Engineer: The target is a hydrogenase maturation protease from Actinomycetota, possibly a single domain of it. Where does our nanobody sit?

Target sequence: MRVLVCGVGYRFLRDGALGPYMSDTLSARATERVEVEDLGYHPVGFTQNLQERPDYDRIVFVAAVDRGRAPGTIKAYRYDHCLPSSKEVQERVGDSVTGSISLDNLLIVSEAFKALPDDVWVVEVEPADETWGEGFSPIVEAKLPEITETIWNLTKP

Starting nanobody: AVQLQASGGGFVQPGGSLRLSCAASGFTVNDYNMNWFRQAPGKEREFVSEILPYSDVTYYADSVKGRFTISRDNSKNTVYLQMNSLRAEDTATYYCAKSEFYIGSGRETYYWGQGTQVTVSS

Co-folded model of the target and the binder:
């Protein structure tokens, strides 16, 4: 089973740096079958790069995402590959060319371009603090071992 | 077809223990966020516990922390809720649920099984 782990986020948004941080941390565990990428600032470039690569059996995305949950909440779920209307897809493609990183835009754009395997997982964490700066909030920092374990378990066959 | 069958409810005295089981068919429990909810008469269904896929990460409502334990047996495709130090306020119908999340809408939805009644009374 060939797995790609993709960190999504921006390194200077405190908890919003979770994706890039996990990519850095998990790169030390990378093997010939488990690759790790930081997608920090190139969401459209990621879709193009994926189309140029050999197929993966599974992709695991990790990001801090504000969903209105209690801060520090960890969720892991399989992406359902459902696309919204063609108009909304076109708007998100436009936003991804000119805008900041959004996990939802990345997934929808990549799905619309058929760049994803069938088996896609998301590990997302509710941030406590996404203001400009470095370092995690205490709540998210305390969760890093659990987040790491959750991601790593999803790389196993 | 997806099915969730909760069982193990009953009558118990305060301070007692019960273990609920949720046998699943039509899907693999380890692939989903699995939940327990409960509903007392005249109240809304409330969250009790959750276990994440592929991990031992668990969550509990404040009212049950330290007394209830969620667990999963993948070989039996079953989720459990061990309930200790039961109180009268734990009296409710308990439901097992599979959660699903939809990108774009940002909404978590639940597929509910049939409930099992827990009654804590002297």
């Amino acid at each position: 089973m060939r797995v790609l782990v993709c960190g999504v986020g921006y390194r200077f948004l405190r908890d919003g740096a979770l994706g890039p941080y996990m990519s850095d941390t998990l790169s030390a565990r990378a093997t010939e079958r488990v690759e790790v990428e930081d997608l920090g600032y190139h969401p459209v470039g990621f879709t193009q790069n994926l189309q140029e690569r050999p197929d993966y059996d599974r992709i695991v995305f990790v990001a801090a995402v504000d969903r209105g949950r209690a801060p520090g909440t960890i969720k892991a779920y399989r992406y359902d590959h459902c696309l919204p209307s063609s108009k909304e897809v076109q708007e998100r493609v436009g936003d991804s060319v000119t805008g900041s990183i959004s996990l939802d835009n990345l997934l929808i754009v990549s799905e619309a371009f058929k760049a994803l395997p069938d088996d896609v997982w998301v590990v997302e964490v509710e941030p406590a603090d996404e203001t400009w700066g470095e370092g995690f909030s205490p709540i998210v920092e305390a969760k890093l071992p659990e987040i790491t374990e959750t991601i790593w378990n999803l790389t196993k066959p | 077809a997806v099915q969730l069958q909760a069982s193990g409810g009953g009558f118990v005295q305060p301070g007692g223990s019960l273990r609920l089981s949720c046998a699943a068919s039509g899907f693999t429990v380890n692939d989903y966020n699995m939940n327990w909810f409960r509903q007392a008469p005249g109240k809304e269904r409330e969250f009790v516990s959750e276990i994440l896929p592929y991990s031992d990460v668990t969550y509990y409502a404040d009212s049950v922390k330290g007394r209830f334990t969620i667990s999963r047996d993948n070989s039996k495709n079953t989720v459990y809720l061990q309930m200790n130090s039961l109180r009268a306020e734990d009296t409710a119908t308990y439901y097992c649920a599979k959660s699903e999340f939809y990108i774009g809408s940002g909404r978590e939805t639940y597929y509910w099984g049939q409930g099992t009644q827990v009654t804590v009374s002297s």

Analyst: It covers the target strand from Thr73 to Arg78, neighboring residues including Trp121, and the C-terminal helix. All structures and outcomes here come from computation rather than measurement. Numbering is sequential along each chain, with no antibody scheme.

Engineer: The first candidate puts serine in place of the binder's Asn33, in CDR1, and leucine in place of Tyr59, in CDR2. What happens?

Analyst: Asn33 and Tyr59 hydrogen-bond to the target backbone at Ala76 and Ile74, respectively, and Tyr59 also touches target Thr73. The candidate is far less likely to bind, by the model, and cannot be placed reliably. Losing those backbone bonds may be responsible, though neither mutation is tested alone.

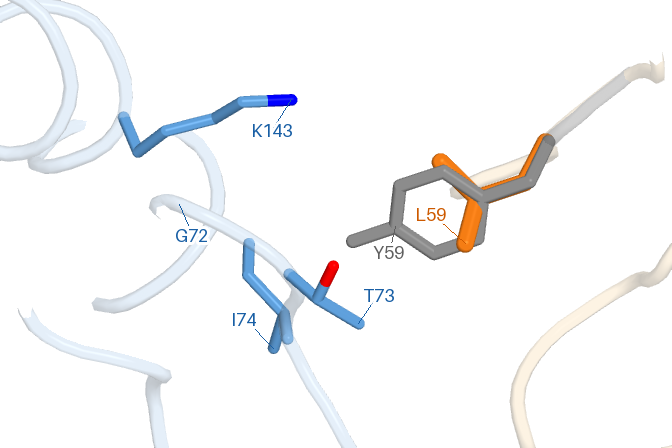
Leucine (orange) in place of Tyr59 (gray), overlaid on the earlier pose, with target Thr73 and Ile74 in blue. Dashes in these pictures mark polar contacts in a single prediction; a bond that most other predictions lack is treated as absent in the text.

Engineer: What about leucine in place of Tyr54, in CDR2?

Analyst: The tyrosine rests against target Trp121 and Leu154, its backbone bonding to Asn153. Leucine gives a poorer predicted binder. Those contacts persist, so perhaps the smaller side chain covers the patch less well.

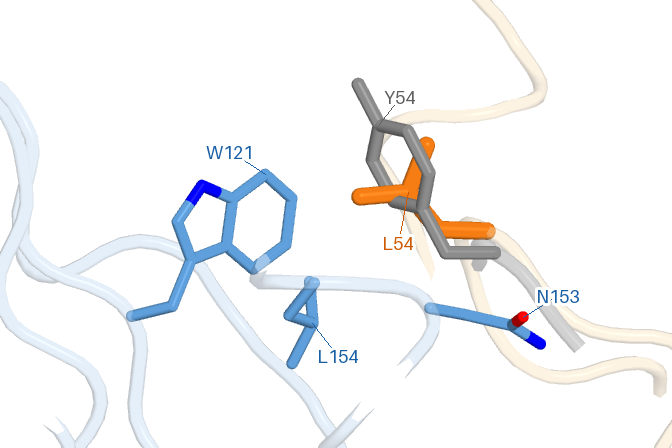
Leucine in place of Tyr54, beside target Trp121, Asn153 and Leu154.

Engineer: And tyrosine in place of Gly106, in CDR3?

Analyst: The glycine only grazes target Arg67. The modelled interaction gets weaker, so the starting design stays. The new ring does lie against Arg67, which leaves the loss unexplained; the loop may need glycine's flexibility.

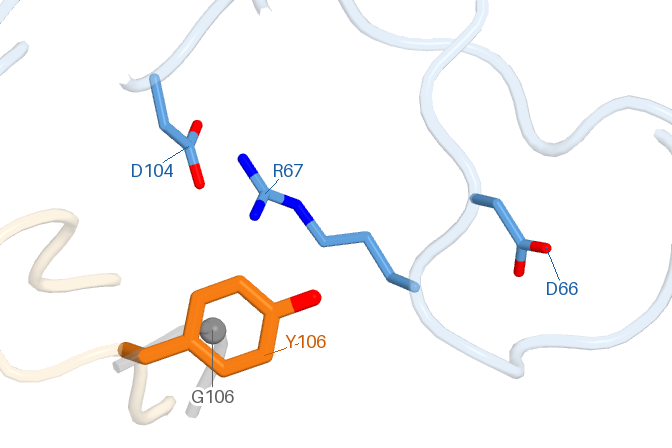
Tyrosine in place of Gly106, near target Asp66, Arg67 and Asp104.

Engineer: Suppose CDR2 takes glycine in place of Pro53 and isoleucine in place of Ser55?

Analyst: Pro53 nestles against target Ala76 and Trp121, and Ser55 against Thr150. The predicted loss is large, with no trustworthy pose. Removing proline could loosen the loop, or isoleucine could crowd the helix; this pair cannot distinguish them.

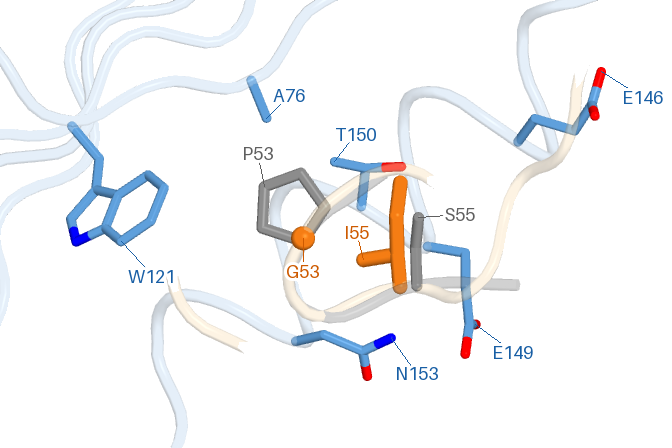
Glycine in place of Pro53 and isoleucine in place of Ser55, overlaid on the earlier pose near target Ala76, Trp121 and Thr150.

Engineer: In the same loop, how about arginine in place of Tyr54 and isoleucine in place of Val57?

Analyst: Tyr54 covers target Trp121 and Leu154, while Val57 meets Glu146. This is a better predicted binder and becomes the best design so far. Arg54 keeps the contacts with target Asn153 and Leu154 and hydrogen-bonds to the backbone of Lys156, despite the like charge of Arg58 nearby. Ile57 spans target Ile74 and Glu146. Extra reach at either position may explain the gain.

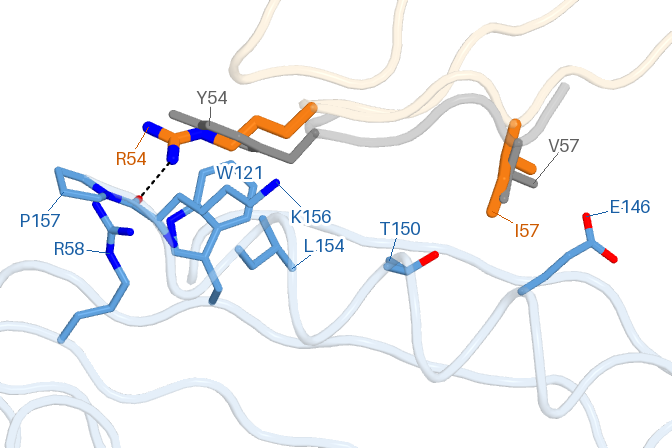
Arginine in place of Tyr54 and isoleucine in place of Val57, with target Arg58, Glu146, Leu154 and Lys156.

Engineer: From there, what of glutamate in place of Asp31, in CDR1, and glutamine in place of Phe101, in CDR3?

Analyst: Asp31 now touches target Trp121, and Phe101 lies against Arg67 and Tyr77. The calculation disfavors the pair. Glu31 forms a salt bridge with target Arg78, but Gln101 retains only Tyr77. Losing the ring's broad nonpolar surface may outweigh the bridge.

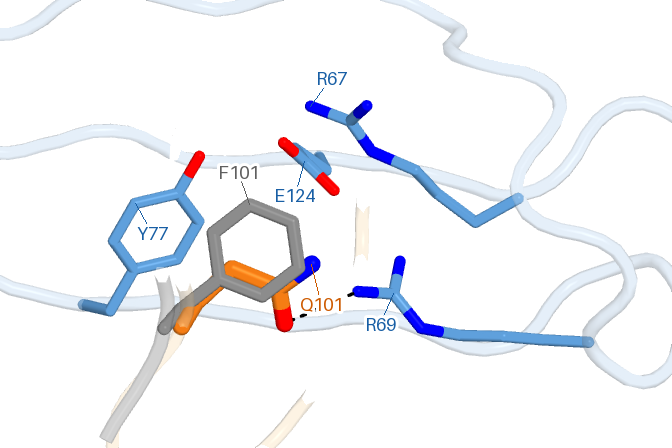
Glutamine in place of Phe101, near target Arg67 and Tyr77.

Engineer: What about histidine in place of Asn33, with valine back in place of Ile57?

Analyst: Asn33 bonds to the backbone of target Ala76, and Ile57 contacts Ile74 and Glu146. The modelled interaction gets much weaker. Histidine preserves the bond and adds contact with target Lys75 and Tyr77, while valine loses Ile74. An awkward ring fit or the lost packing could contribute.

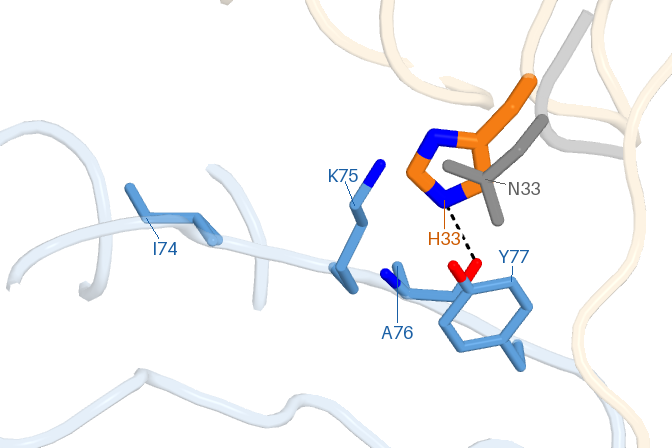
Histidine in place of Asn33, beside target Lys75, Ala76 and Tyr77.

Engineer: And glutamine in place of Arg54?

Analyst: Arginine touches target Leu154 and reaches the Lys156 backbone, close to Arg58. Replacing it is a predicted loss. Glutamine contacts target Trp121 and Leu154 and removes the like-charge pairing, but misses Lys156. Arginine's reach seems worth the possible repulsion.

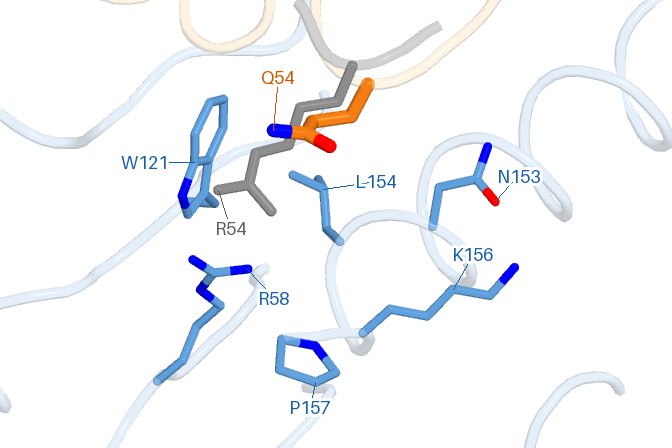
Glutamine in place of Arg54, with target Arg58, Trp121, Leu154 and Lys156.

Engineer: What comes of isoleucine in place of Asn33, plus glutamate in place of Ser99, in CDR3?

Analyst: Asn33 has its bond to target Ala76, while Ser99 makes no lasting contact. This candidate is more likely to bind, by the model, and both mutations carry forward. Ile33 leans on target Lys75, and Glu99 forms a salt bridge with it, as the binder's Glu108 gives up its own. Lysine has a nonpolar stem and a positive tip, so the pair plausibly suits both parts, though neither mutation earns separate credit.

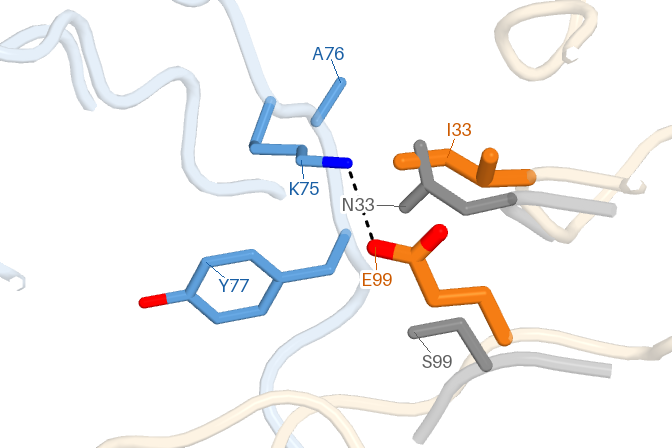
Isoleucine in place of Asn33 and glutamate in place of Ser99, by target Lys75, Ala76 and Tyr77.

Engineer: On that design, how does leucine in place of Arg54 fare?

Analyst: Here arginine lies against target Trp121 and Leu154, still near Arg58. Leucine makes a far poorer predicted binder. It retains that packing, so contacts alone don't explain the drop. As before, a long side chain with a polar end appears preferable.

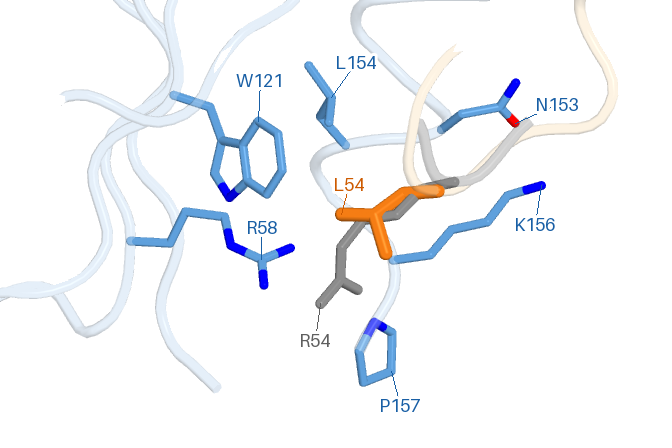
Leucine in place of Arg54, near target Arg58, Trp121 and Leu154.

Engineer: What about isoleucine in place of Ser55 and methionine in place of Phe101?

Analyst: Ser55 now touches target Asn153, and Phe101 meets Arg67 and Tyr77. Predicted binding is about unchanged, and neither is kept. Ile55 contacts target Thr150, while methionine preserves the ring's partners, suggesting that a flexible nonpolar chain can substitute. Tolerance of Ile55 here also casts suspicion on Gly53 in the earlier pair.

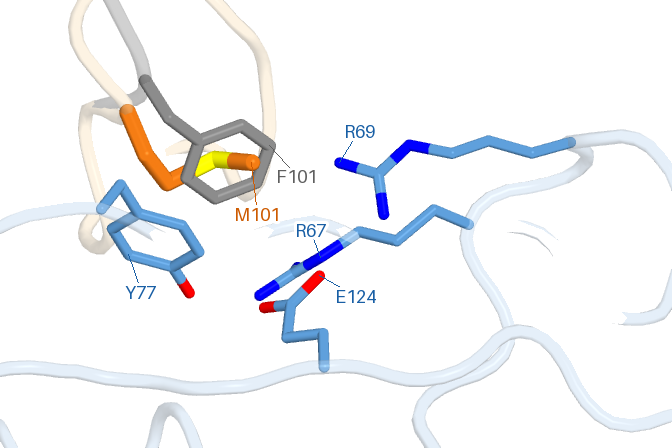
Methionine in place of Phe101, beside target Arg67 and Tyr77.

Engineer: And aspartate in place of Glu108, in CDR3?

Analyst: Glu108 forms a salt bridge with target Arg69. The calculation sees little difference, so glutamate stays. Aspartate makes the same bridge, suggesting that chain length matters little here.

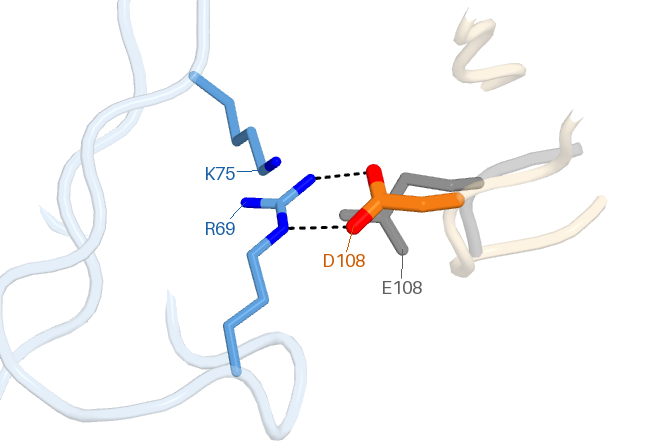
Aspartate in place of Glu108, with target Arg69 and Lys75.

Engineer: What happens with tyrosine in place of Glu50, in CDR2?

Analyst: Glu50 pairs its charge with target Lys75. The mutation brings a predicted gain and joins the best design so far. Tyrosine lies along Lys75 and hydrogen-bonds to the backbone of target Ile74, while the binder's Leu52 and Tyr59 gain contacts on that strand. With Glu99 already supplying a countercharge, position 50 is probably more useful for packing and hydrogen bonding.

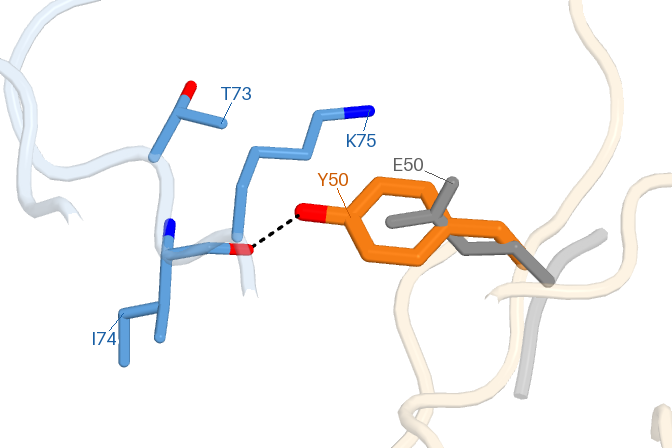
Tyrosine in place of Glu50, beside target Thr73, Ile74 and Lys75.

Engineer: How about threonine in place of Phe101, together with aspartate in place of Glu108?

Analyst: Phe101 still contacts target Arg67 and Tyr77, and Glu108 bridges to Arg69. The pair is strongly disfavored by the calculation. Asp108 keeps the bridge, but Thr101 loses target Arg67. Since aspartate alone is neutral in the earlier design, the short threonine is the likelier cause.

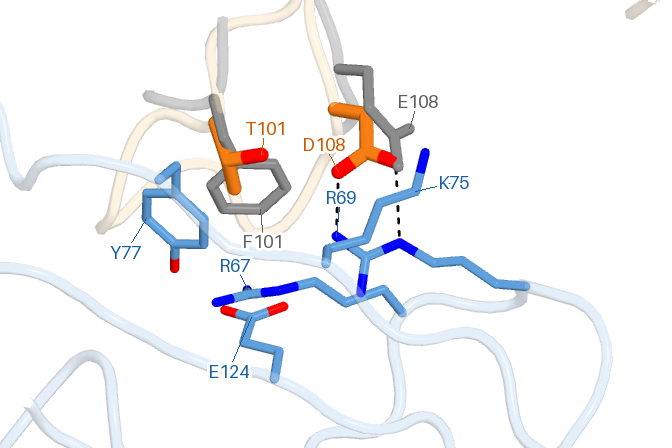
Threonine in place of Phe101 and aspartate in place of Glu108, with target Arg67, Arg69 and Tyr77.

Engineer: And aspartate in place of Gly106, with tyrosine in place of Glu108?

Analyst: Gly106 brushes target Arg67, and Glu108 holds its bridge to Arg69. A large predicted loss follows. Asp106 forms a salt bridge with target Arg67 but approaches the target's negative Asp104. Tyr108 touches target Arg69 and hydrogen-bonds to Glu124, giving up the charge pair. Repulsion, reduced flexibility and the missing bridge could each contribute.

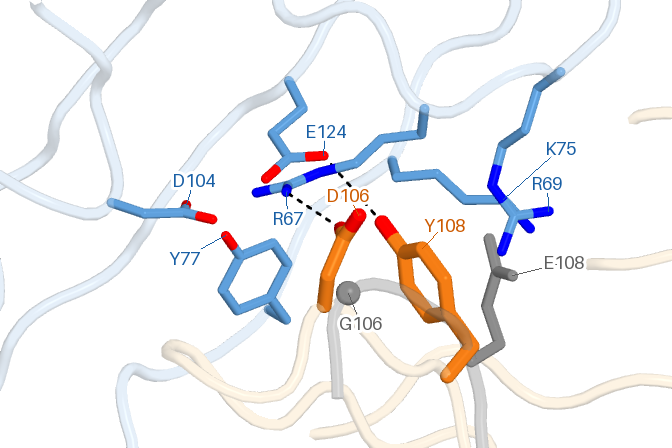
Aspartate in place of Gly106 and tyrosine in place of Glu108, near target Arg67, Arg69, Asp104 and Glu124.

Engineer: Which design is best overall?

Analyst: The one carrying Ile33, Tyr50, Arg54, Ile57 and Glu99. It is a far better predicted binder than the start, with a confidently modelled interface.

Final sequence: AVQLQASGGGFVQPGGSLRLSCAASGFTVNDYIMNWFRQAPGKEREFVSYILPRSDITYYADSVKGRFTISRDNSKNTVYLQMNSLRAEDTATYYCAKEEFYIGSGRETYYWGQGTQVTVSS

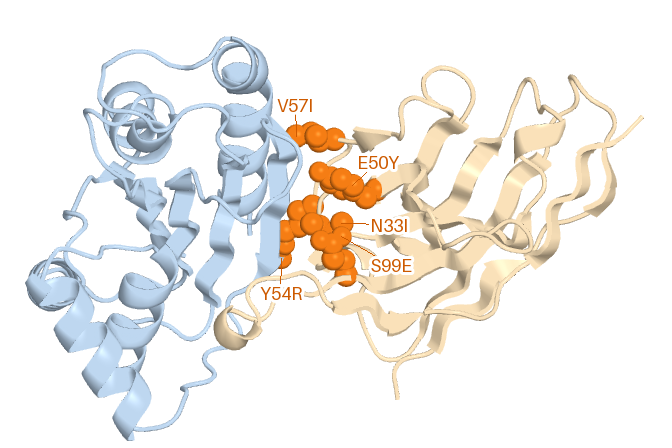
The whole final complex, with the target pale blue, the binder pale orange and the mutated side chains as orange spheres.

Engineer: So what does this target want from a binder?

Analyst: The predictions favor surrounding target Lys75 with an acid at binder position 99, a nonpolar side chain at 33, and a tyrosine at 50 that also bonds to the strand's backbone. They favor long, polar-tipped arginine at 54, over target Trp121 and Leu154, and a sizeable nonpolar residue at 101, spanning target Arg67 and Tyr77. Either acid serves at 108, opposite target Arg69. Binder Ile57 meets the C-terminal helix, though its support, like that for Ile33 and Glu99, comes from paired mutations. Binder Leu52 and Ile103 supply further nonpolar contact but are never varied.

The predictions argue against leucine or glutamine at 54 and tyrosine at 106. Less certainly, they discourage removing Pro53 or Tyr59, placing an acid at 106, or using smaller polar residues at 101. An added contact alone does not ensure a predicted gain.